Q: How can an antibody grip a largely helical surface that mixes charged and hydrophobic side chains, covering the greasy ones without leaving buried charges unpaired? The target is the HTH-type transcriptional regulator immR from Clostridia.

Target sequence: MSVGDHIKNARKSVGMTQKELAEKCGAAEITIRQYESNKREPRNDQLMKIARILNVELYDLLGYTAPEQKEHVQKARSQVLQDRMAEREKKTVSLETQITRSQETVLQYMESLNGNGQAEAIRLVELLTKIPEYKKERK

Starting antibody Fv: VH: QVQLQESGPGLVKPSETLSLTCTVSGFSVSGYANHWVRQAPGKGLEWLGVISTLGRTYYNTPFTSRLTISVDTSKNQFSLKLSSVTAADTAVYYCARSELGAFDHWGQGTLVTVSS VL: EIVLTQSPDFQSVTPKEKVTITCRASQSVEILLHWYQQKPDQSPKLLIKHATELESGIPSRFSGSGSGTDFTLTINSLEAEDAATYYCQQGLIAPPTFGQGTKLEIK

A model of the two together, with the target as the first chain:
Amino acid sequence: MSVGDHIKNARKSVGMTQKELAEKCGAAEITIRQYESNKREPRNDQLMKIARILNVELYDLLGYTAPEQKEHVQKARSQVLQDRMAEREKKTVSLETQITRSQETVLQYMESLNGNGQAEAIRLVELLTKIPEYKKERK
Amino acid sequence: QVQLQESGPGLVKPSETLSLTCTVSGFSVSGYANHWVRQAPGKGLEWLGVISTLGRTYYNTPFTSRLTISVDTSKNQFSLKLSSVTAADTAVYYCARSELGAFDHWGQGTLVTVSS
Amino acid sequence: EIVLTQSPDFQSVTPKEKVTITCRASQSVEILLHWYQQKPDQSPKLLIKHATELESGIPSRFSGSGSGTDFTLTINSLEAEDAATYYCQQGLIAPPTFGQGTKLEIK
């Protein structure tokens, strides 16, 4: 396999587009496309940037000369790839479920209150929702 | 904090299989390339093999027929099996992780003696 | 396979003096050469990565230089705790290889 094939395989293993990789490298998308199609050979300093971005080693991009070992290697590879994909998915979900700093602060105050205190806090927030100036606009 | 620690029997009989486990903490075993390196008493460092962040294994040429490296991501561990051992396999065995070809963290090492 | 040849094999040195250790590669490894310190009965410790980058927590008296085939580790004011064996290692071409080591002793 060529260096371009290794870059493509590594990029796809983390679910990254050519555009995303180019943006992170500070390169044009066409440059990444040319690397992956073997029309342009990246220098090793560019390969180091790509390796850091894709979280792989340089030898994953350059390739090994030694033969790959026995069939149970495929099982280990599958476990590692599944773990990397799960980690990327957790990061995406975390970004989508963010709460505001204000909401987080209120939750911290609620945790320091007993049941009576929490009931009173809920009542106070309810009263604020009845003041027209504090209401959100309807979407 | 990053830590690696080798475990396994310190004595192995000739012709049997040397089996070691490296338990890692402070990072995911799948997040870095993980290697086995050994050092015979009074000798230099010898690279044995790696399991990469892509799940590929690569072995040093003298060991390709005898060496198996595997990973268990649920236990955050990776392992070495070296079959058909002889006295020449007596060494301190290290696990190590790498980033861009540099071994930035090493286990403490475990001495394995091959003797009848 | 890339052979790394260190020089000297052994050096006995006086504290506070400058120490220089060289590593020569059989072919270019660009800047992907790394230096390790190993004290008796301890695992290797990374000192310098990528020829010149000081690893976090390593004293500034250690420095690295070179590229291609010729590399140097320098200890600018040797301390007693620096008595150890030092190894260079290349990480560009599989298999990764180590130099034969340089043992430093304190007079």
């Amino acid at each position: 396999m060529s260096v371009g094939d290794h870059i493509k395989n590594a990029r796809k293993s983390v679910g990254m587009t050519q555009k995303e990789l180019a943006e992170k490298c500070g390169a044009a998308e066409i440059t990444i496309r040319q690397y992956e199609s073997n029309k342009r050979e990246p220098r090793n300093d560019q390969l180091m940037k790509i390796a850091r971005i894709l979280n792989v080693e340089l030898y994953d991009l350059l390739g090994y000369t030694a033969p790959e070992q026995k069939e149970h290697v495929q099982k280990a590879r599958s476990q590692v790839l599944q773990d990397r994909m799960a980690e990327r998915e957790k990061k995406t979900v975390s970004l989508e479920t963010q709460i505001t700093r204000s909401q987080e602060t209120v939750l911290q105050y609620m945790e320091s209150l007993n049941g009576n205190g929490q009931a009173e806090a809920i009542r106070l927030v309810e009263l604020l929702t009845k003041i027209p100036e504090y209401k959100k606009e309807r979407k | 904090q990053v830590q690696l620690q080798e475990s396994g029997p310190g004595l192995v009989k000739p012709s049997e299989t040397l089996s070691l486990t490296c338990t890692v903490s402070g990072f995911s075993v799948s997040g870095y390339a993980n290697h086995w390196v050994r050092q015979a008493p009074g000798k230099g460092l010898e690279w044995l093999g790696v399991i990469s962040t892509l799940g590929r294994t690569y072995y040093n040429t003298p060991f390709t027929s005898r060496l198996t490296i595997s990973v268990d991501t649920s236990k955050n561990q990776f392992s070495l099996k070296l079959s058909s051992v002889t006295a020449a396999d007596t060494a301190v065995y290290y696990c190590a992780r790498s980033e861009l070809g540099a071994f930035d963290h090493w286990g403490q090492g475990t001495l394995v003696t091959v003797s009848s | 396979e890339i052979v790394l040849t260190q020089s000297p094999d052994f050096q006995s040195v006086t504290p506070k003096e400058k120490v220089t250790i060289t590593c020569r590669a059989s072919q270019s490894v660009e800047i992907l050469l790394h230096w390790y310190q190993q004290k008796p009965d301890q695992s290797p410790k990374l000192l310098i990565k990528h020829a010149t980058e000081l690893e976090s927590g390593i004293p500034s008296r250690f420095s690295g230089s070179g590229s291609g085939t010729d590399f140097t580790l320098t200890i600018n004011s040797l301390e007693a705790e620096d008595a150890a064996t030092y190894y260079c290692q290349q990480g560009l071409i599989a298999p990764p290889t180590f130099g034969q080591g340089t043992k430093l002793e304190i007079k």

A: It takes a match of both shape and chemistry. The effects discussed here, structures and outcomes alike, are plausible model predictions that no measurement has verified. Each variant is compared with the parent, the best design so far, and numbering runs sequentially along each chain.

Q: What does heavy-chain S98R do in CDR-H3?

A: Predicted affinity is lower. Neither parent nor variant has a reliable placement on the target, so contacts cannot say why.

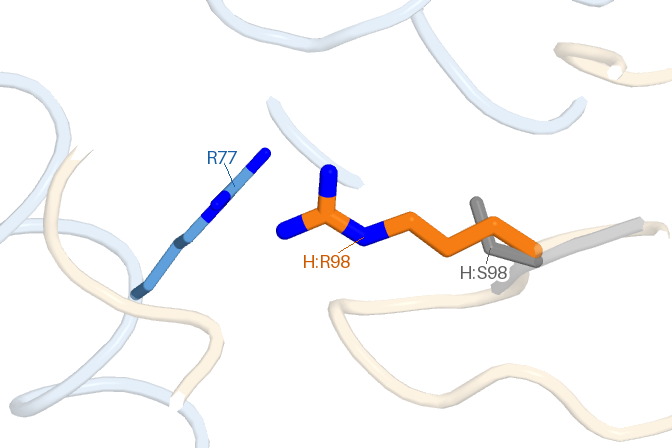
Heavy-chain S98R near target R77, with the old binder overlaid on the new pose, the old side chain gray, the new one orange and target residues blue. Throughout, dashed lines are the polar contacts of just the one model drawn; the description keeps to bonds found in a majority of the models.

Q: And heavy-chain A33I with light-chain I31V, in each chain's first CDR?

A: The pair is computed to be unfavorable. One side chain grows and one shrinks, but the binding geometry stays uncertain.

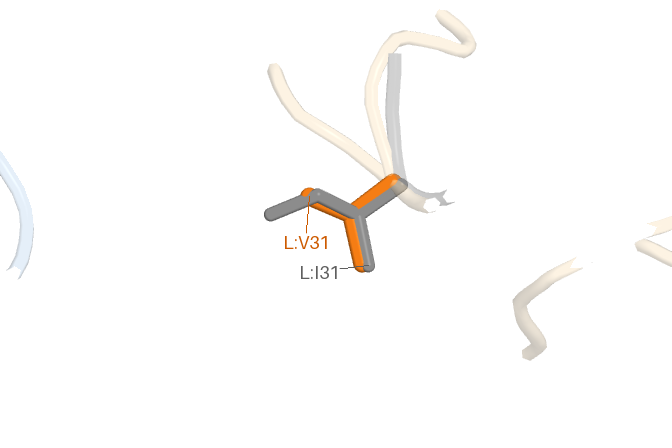
Light-chain I31V, old binder overlaid on the new pose, with no target residue close enough to draw.

Q: What about heavy-chain L54V and Y58F in CDR-H2?

A: This variant is inferior by the score. It shortens a leucine and removes a hydroxyl, again without a dependable pose to interpret.

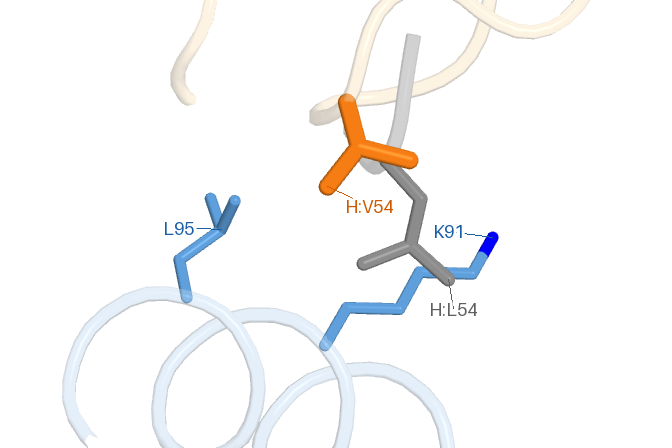
Heavy-chain L54V, old binder overlaid on the new pose, with target K91 and L95.

Q: How do heavy-chain Y59W in CDR-H2 and light-chain L32Y in CDR-L1 fare?

A: Predicted affinity is essentially unchanged, so the parent stays. The tryptophan meets target V73 and the tyrosine meets M48 and L58, but these contacts bring no clear advantage.

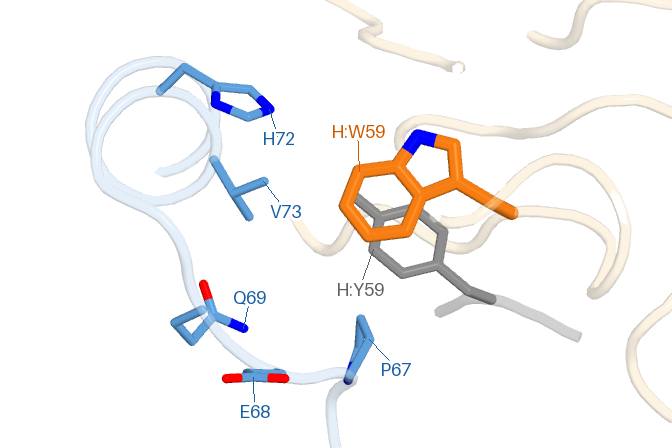
Heavy-chain Y59W with target P67, H72 and V73.

Q: Suppose CDR-H2 takes heavy-chain G55N and R56Y?

A: That is predicted to impair binding. A flexible glycine and a positive charge disappear, but neither structure is certain enough to supply a cause.

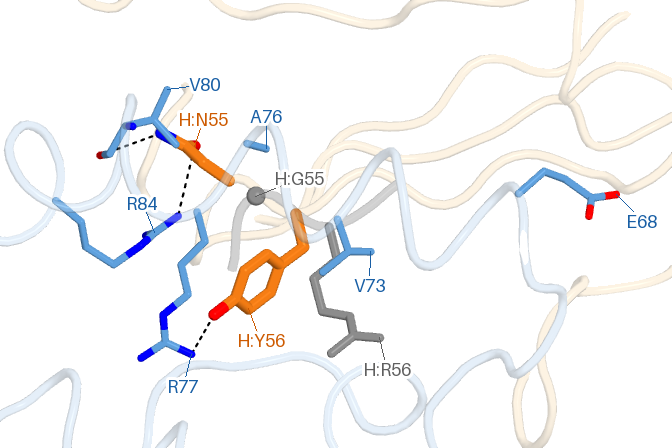
Heavy-chain G55N and R56Y with target V73, R77 and V80.

Q: And the neighboring mutation, heavy-chain T57L?

A: Predicted affinity is higher, and this becomes the parent. Where the placement was unresolved, the leucine now rests against target V73. A longer, nonpolar side chain plausibly suits that hydrophobic spot on the helix.

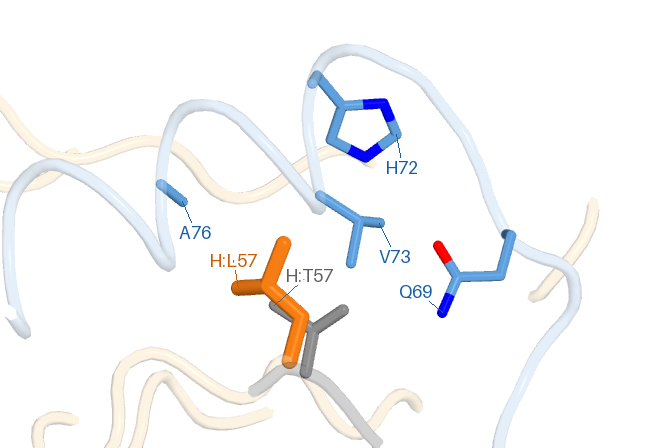
Heavy-chain T57L with target H72, V73 and A76.

Q: What happens with heavy-chain S30F in CDR-H1, plus S98D?

A: They are computed to be strongly unfavorable. In the parent, heavy-chain S30 hydrogen-bonds to target D83, and heavy-chain S98 to target E57. The variant has no trustworthy pose. Phenylalanine cannot keep the first bond, and aspartate may repel E57, so either could be responsible.

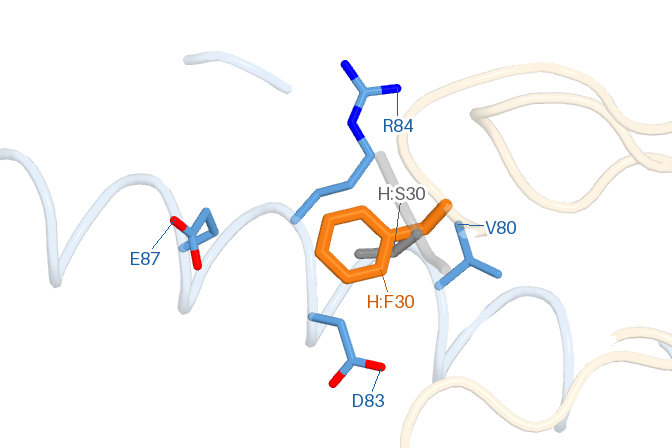
Heavy-chain S30F with target V80, D83 and R84.

Q: What of light-chain E30D in CDR-L1 and L92F in CDR-L3?

A: Predicted affinity is much higher, and both carry forward. The aspartate keeps the hydrogen bond to target N44 and now lies against M48. Leucine only grazes target L58, Y59 and L62, whereas phenylalanine presses against L58 and L62, perhaps filling that hydrophobic patch better. Elsewhere, heavy-chain R56 loses a close approach to the like-charged target R77. The two mutations' shares cannot be separated.

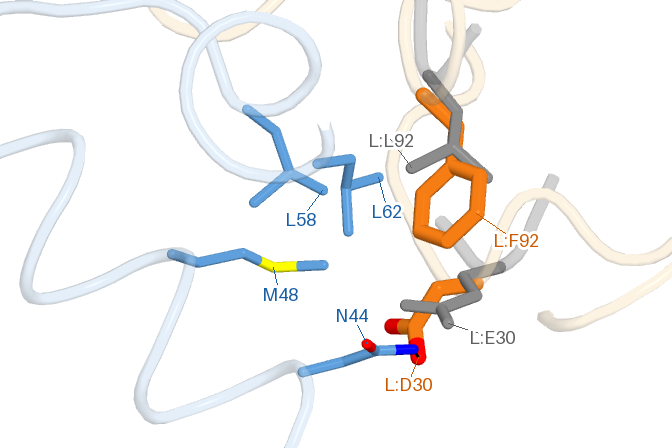
Light-chain E30D and L92F with target N44, M48, L58 and L62.

Q: Do heavy-chain I51L and S52T change anything in CDR-H2?

A: Together they are predicted to improve binding, and they join the parent. Leucine retains isoleucine's contact with target V80. Threonine fits against target D60 and hydrogen-bonds to it, where serine merely brushes it. Heavy-chain R56 also gains a salt bridge to D60 and a hydrogen bond to its backbone, so better pairing of that aspartate may explain the gain.

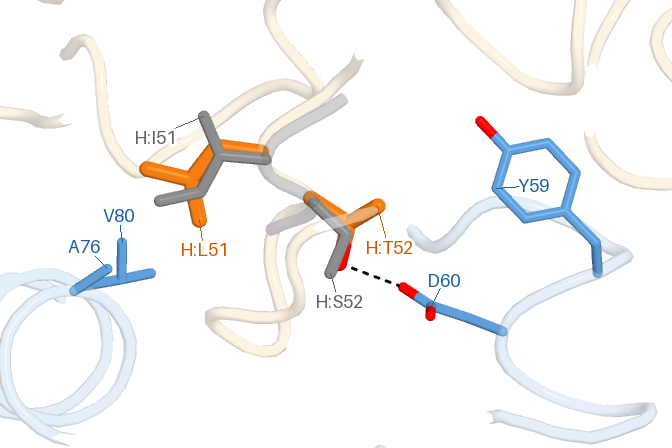
Heavy-chain I51L and S52T with target Y59, D60 and V80.

Q: How about heavy-chain T52F and R56W?

A: Predicted affinity is far lower, and the placement becomes unreliable. Both parent residues bond to target D60, and the arginine also hydrogen-bonds to target H6 and leans on Y64. Bulky aromatics probably cannot reproduce that polar network.

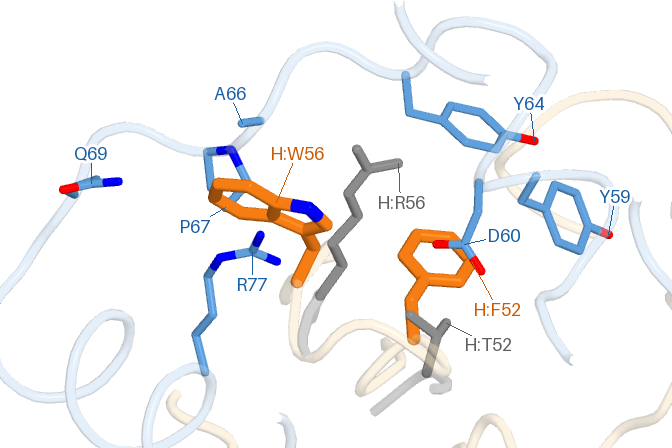
Heavy-chain T52F and R56W with target Y59, D60 and Y64.

Q: And heavy-chain H35L in CDR-H1 with G55Y?

A: The variant is markedly inferior by the score. Replacing the histidine removes a faint contact with target Y59. The tyrosine lies against target R77 and V80, which glycine only skims, but heavy-chain S28 and S30 lose their hydrogen bonds to target D83. The added bulk may displace CDR-H1, though H35L could also contribute.

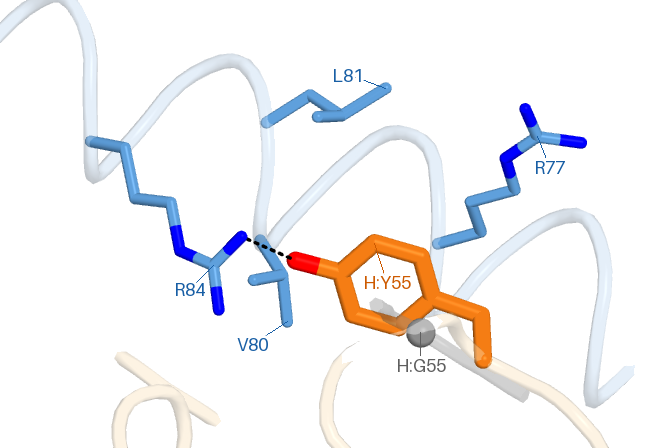
Heavy-chain G55Y with target R77, V80, L81 and R84.

Q: What do heavy-chain R56M and S98M do?

A: They are predicted to impair binding. Heavy-chain M56 touches target R77 in place of arginine's bonds to H6 and D60, and heavy-chain T52 loses D60 too. Heavy-chain M98 contacts target E57 and Y59 without serine's hydrogen bond. Nonpolar contact seems a poor substitute for pairing these acids.

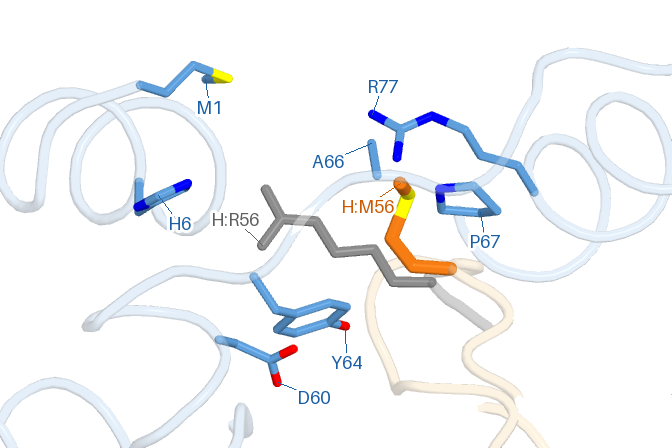
Heavy-chain R56M with target H6, D60, Y64 and R77.

Q: What follows from heavy-chain S30W and G55T?

A: Predicted affinity is lower. Tryptophan keeps the contact with target V80 and reaches R84, but gives up the D83 hydrogen bond, as does heavy-chain S28. Threonine adds hydrogen bonds to target R77 and R84, which apparently do not compensate.

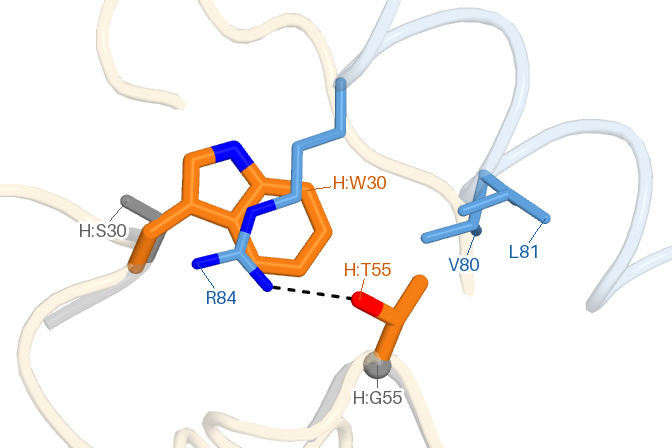
Heavy-chain S30W and G55T, old binder overlaid on the new pose, with target V80, L81 and R84.

Q: And heavy-chain L57T with light-chain I93T in CDR-L3?

A: This combination is computed to be unfavorable. Heavy-chain L57 sits against target P67 and V73, with a backbone hydrogen bond to Y64, while threonine keeps only a glancing touch of V73. Light-chain position 93 makes little contact either way. That agrees with the earlier benefit of leucine, although I93T is not isolated.

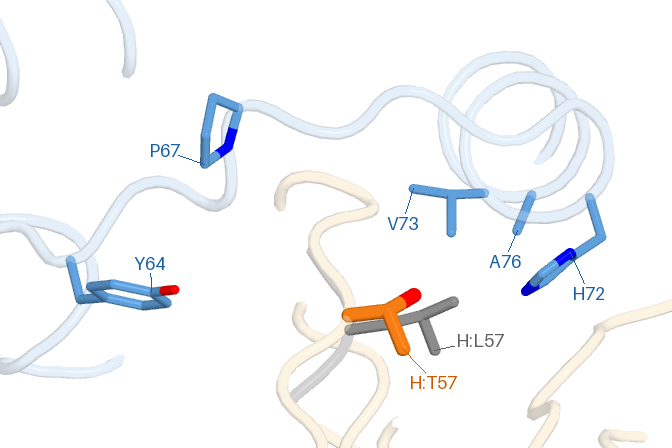
Heavy-chain L57T with target Y64, P67 and V73.

Q: How does heavy-chain G101H in CDR-H3 do alongside light-chain D30L?

A: The pair is predicted to impair binding severely. Histidine hydrogen-bonds to target Y59 and the L58 backbone, but target E57 loses its bonds to heavy-chain S98 and to the backbone at positions 100 and 101. The light-chain leucine touches target N44 without aspartate's hydrogen bond. Stranding these polar groups is a likely cost.

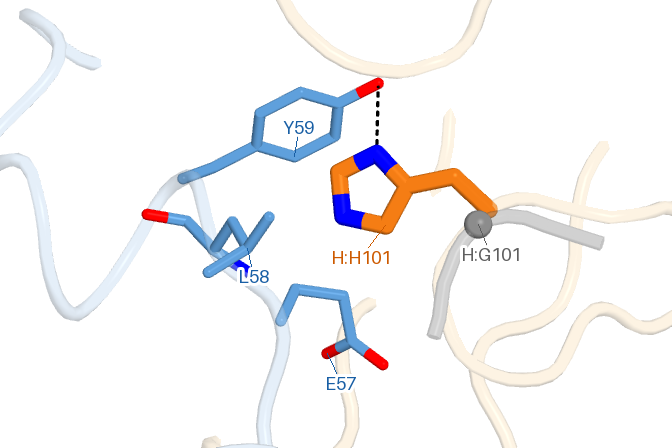
Heavy-chain G101H with target E57, L58 and Y59.

Q: What about heavy-chain L54Q alone?

A: It is inferior by the score. Glutamine keeps leucine's contacts with target A10, V56 and D60, and adds hydrogen bonds involving A10, S13 and R77. The contacts do not readily explain the loss, though stripping water from an amide may cost more than those bonds return.

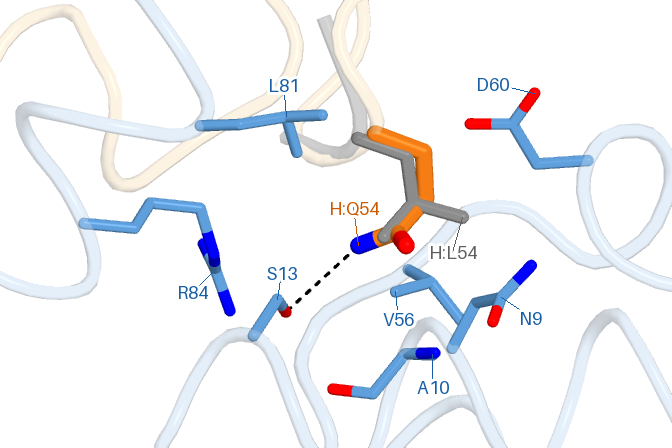
Heavy-chain L54Q with target A10, S13, V56 and D60.

Q: And heavy-chain T53P, next to it?

A: Predicted affinity is much lower. Threonine hydrogen-bonds to the backbone of target N55, whereas proline rests on V56 and R84. Heavy-chain V71, in the framework, also loses its backbone bond to target Q79. Proline cannot donate a hydrogen bond and restricts the loop's shape, and either could matter.

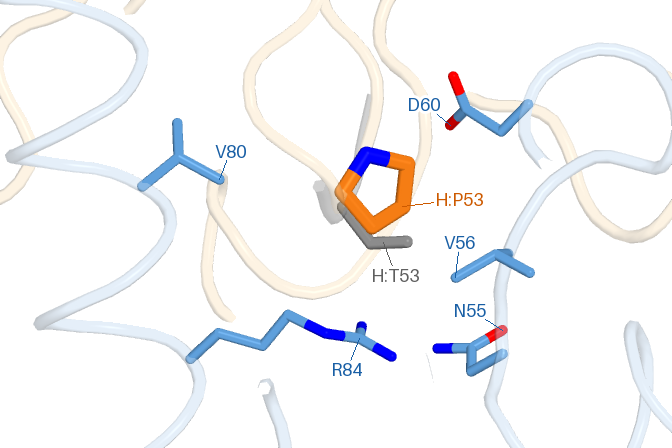
Heavy-chain T53P with target N55, V56 and R84.

Q: Which design comes out best overall?

A: The one carrying heavy-chain I51L, S52T and T57L with light-chain E30D and L92F. Its predicted affinity is far higher than the starting design's, and its interface is modelled with confidence.

Its sequence: VH: QVQLQESGPGLVKPSETLSLTCTVSGFSVSGYANHWVRQAPGKGLEWLGVLTTLGRLYYNTPFTSRLTISVDTSKNQFSLKLSSVTAADTAVYYCARSELGAFDHWGQGTLVTVSS VL: EIVLTQSPDFQSVTPKEKVTITCRASQSVDILLHWYQQKPDQSPKLLIKHATELESGIPSRFSGSGSGTDFTLTINSLEAEDAATYYCQQGFIAPPTFGQGTKLEIK

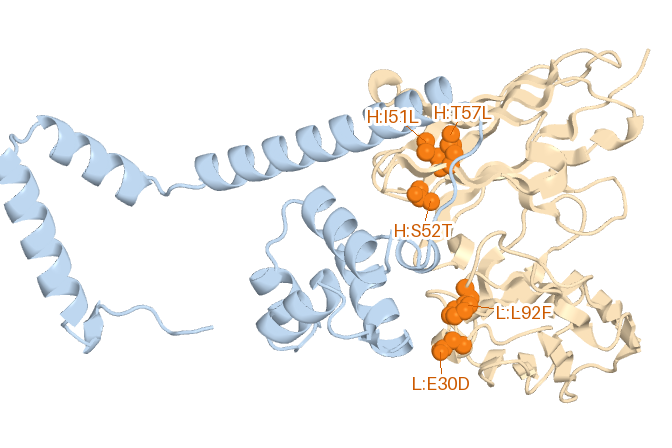
The whole final complex, with the target pale blue, the binder pale orange and side chains that differ from the start as orange spheres.

Q: So what does this target want from a binder?

A: The predictions favor hydrophobic side chains on its nonpolar patches: heavy-chain L57 on target P67 and V73, heavy-chain L54 on target A10 and V56, and light-chain F92 on target L58. They also favor hydrogen-bonding partners for its acids: heavy-chain T52 and the positively charged R56 for target D60, heavy-chain S28 and S30 for target D83, and heavy-chain S98 with the nearby backbone for target E57. Heavy-chain T53 and light-chain D30 supply polar bonds to target N55 and N44, respectively.

They disfavor proline at heavy-chain 53 and glutamine at 54. Judging from paired mutations, they also disfavor bulk in place of heavy-chain G55, G101 or the small residues that bond to the acids. In these models, new contacts do not make up for losing the bonds to target E57, D60 or D83.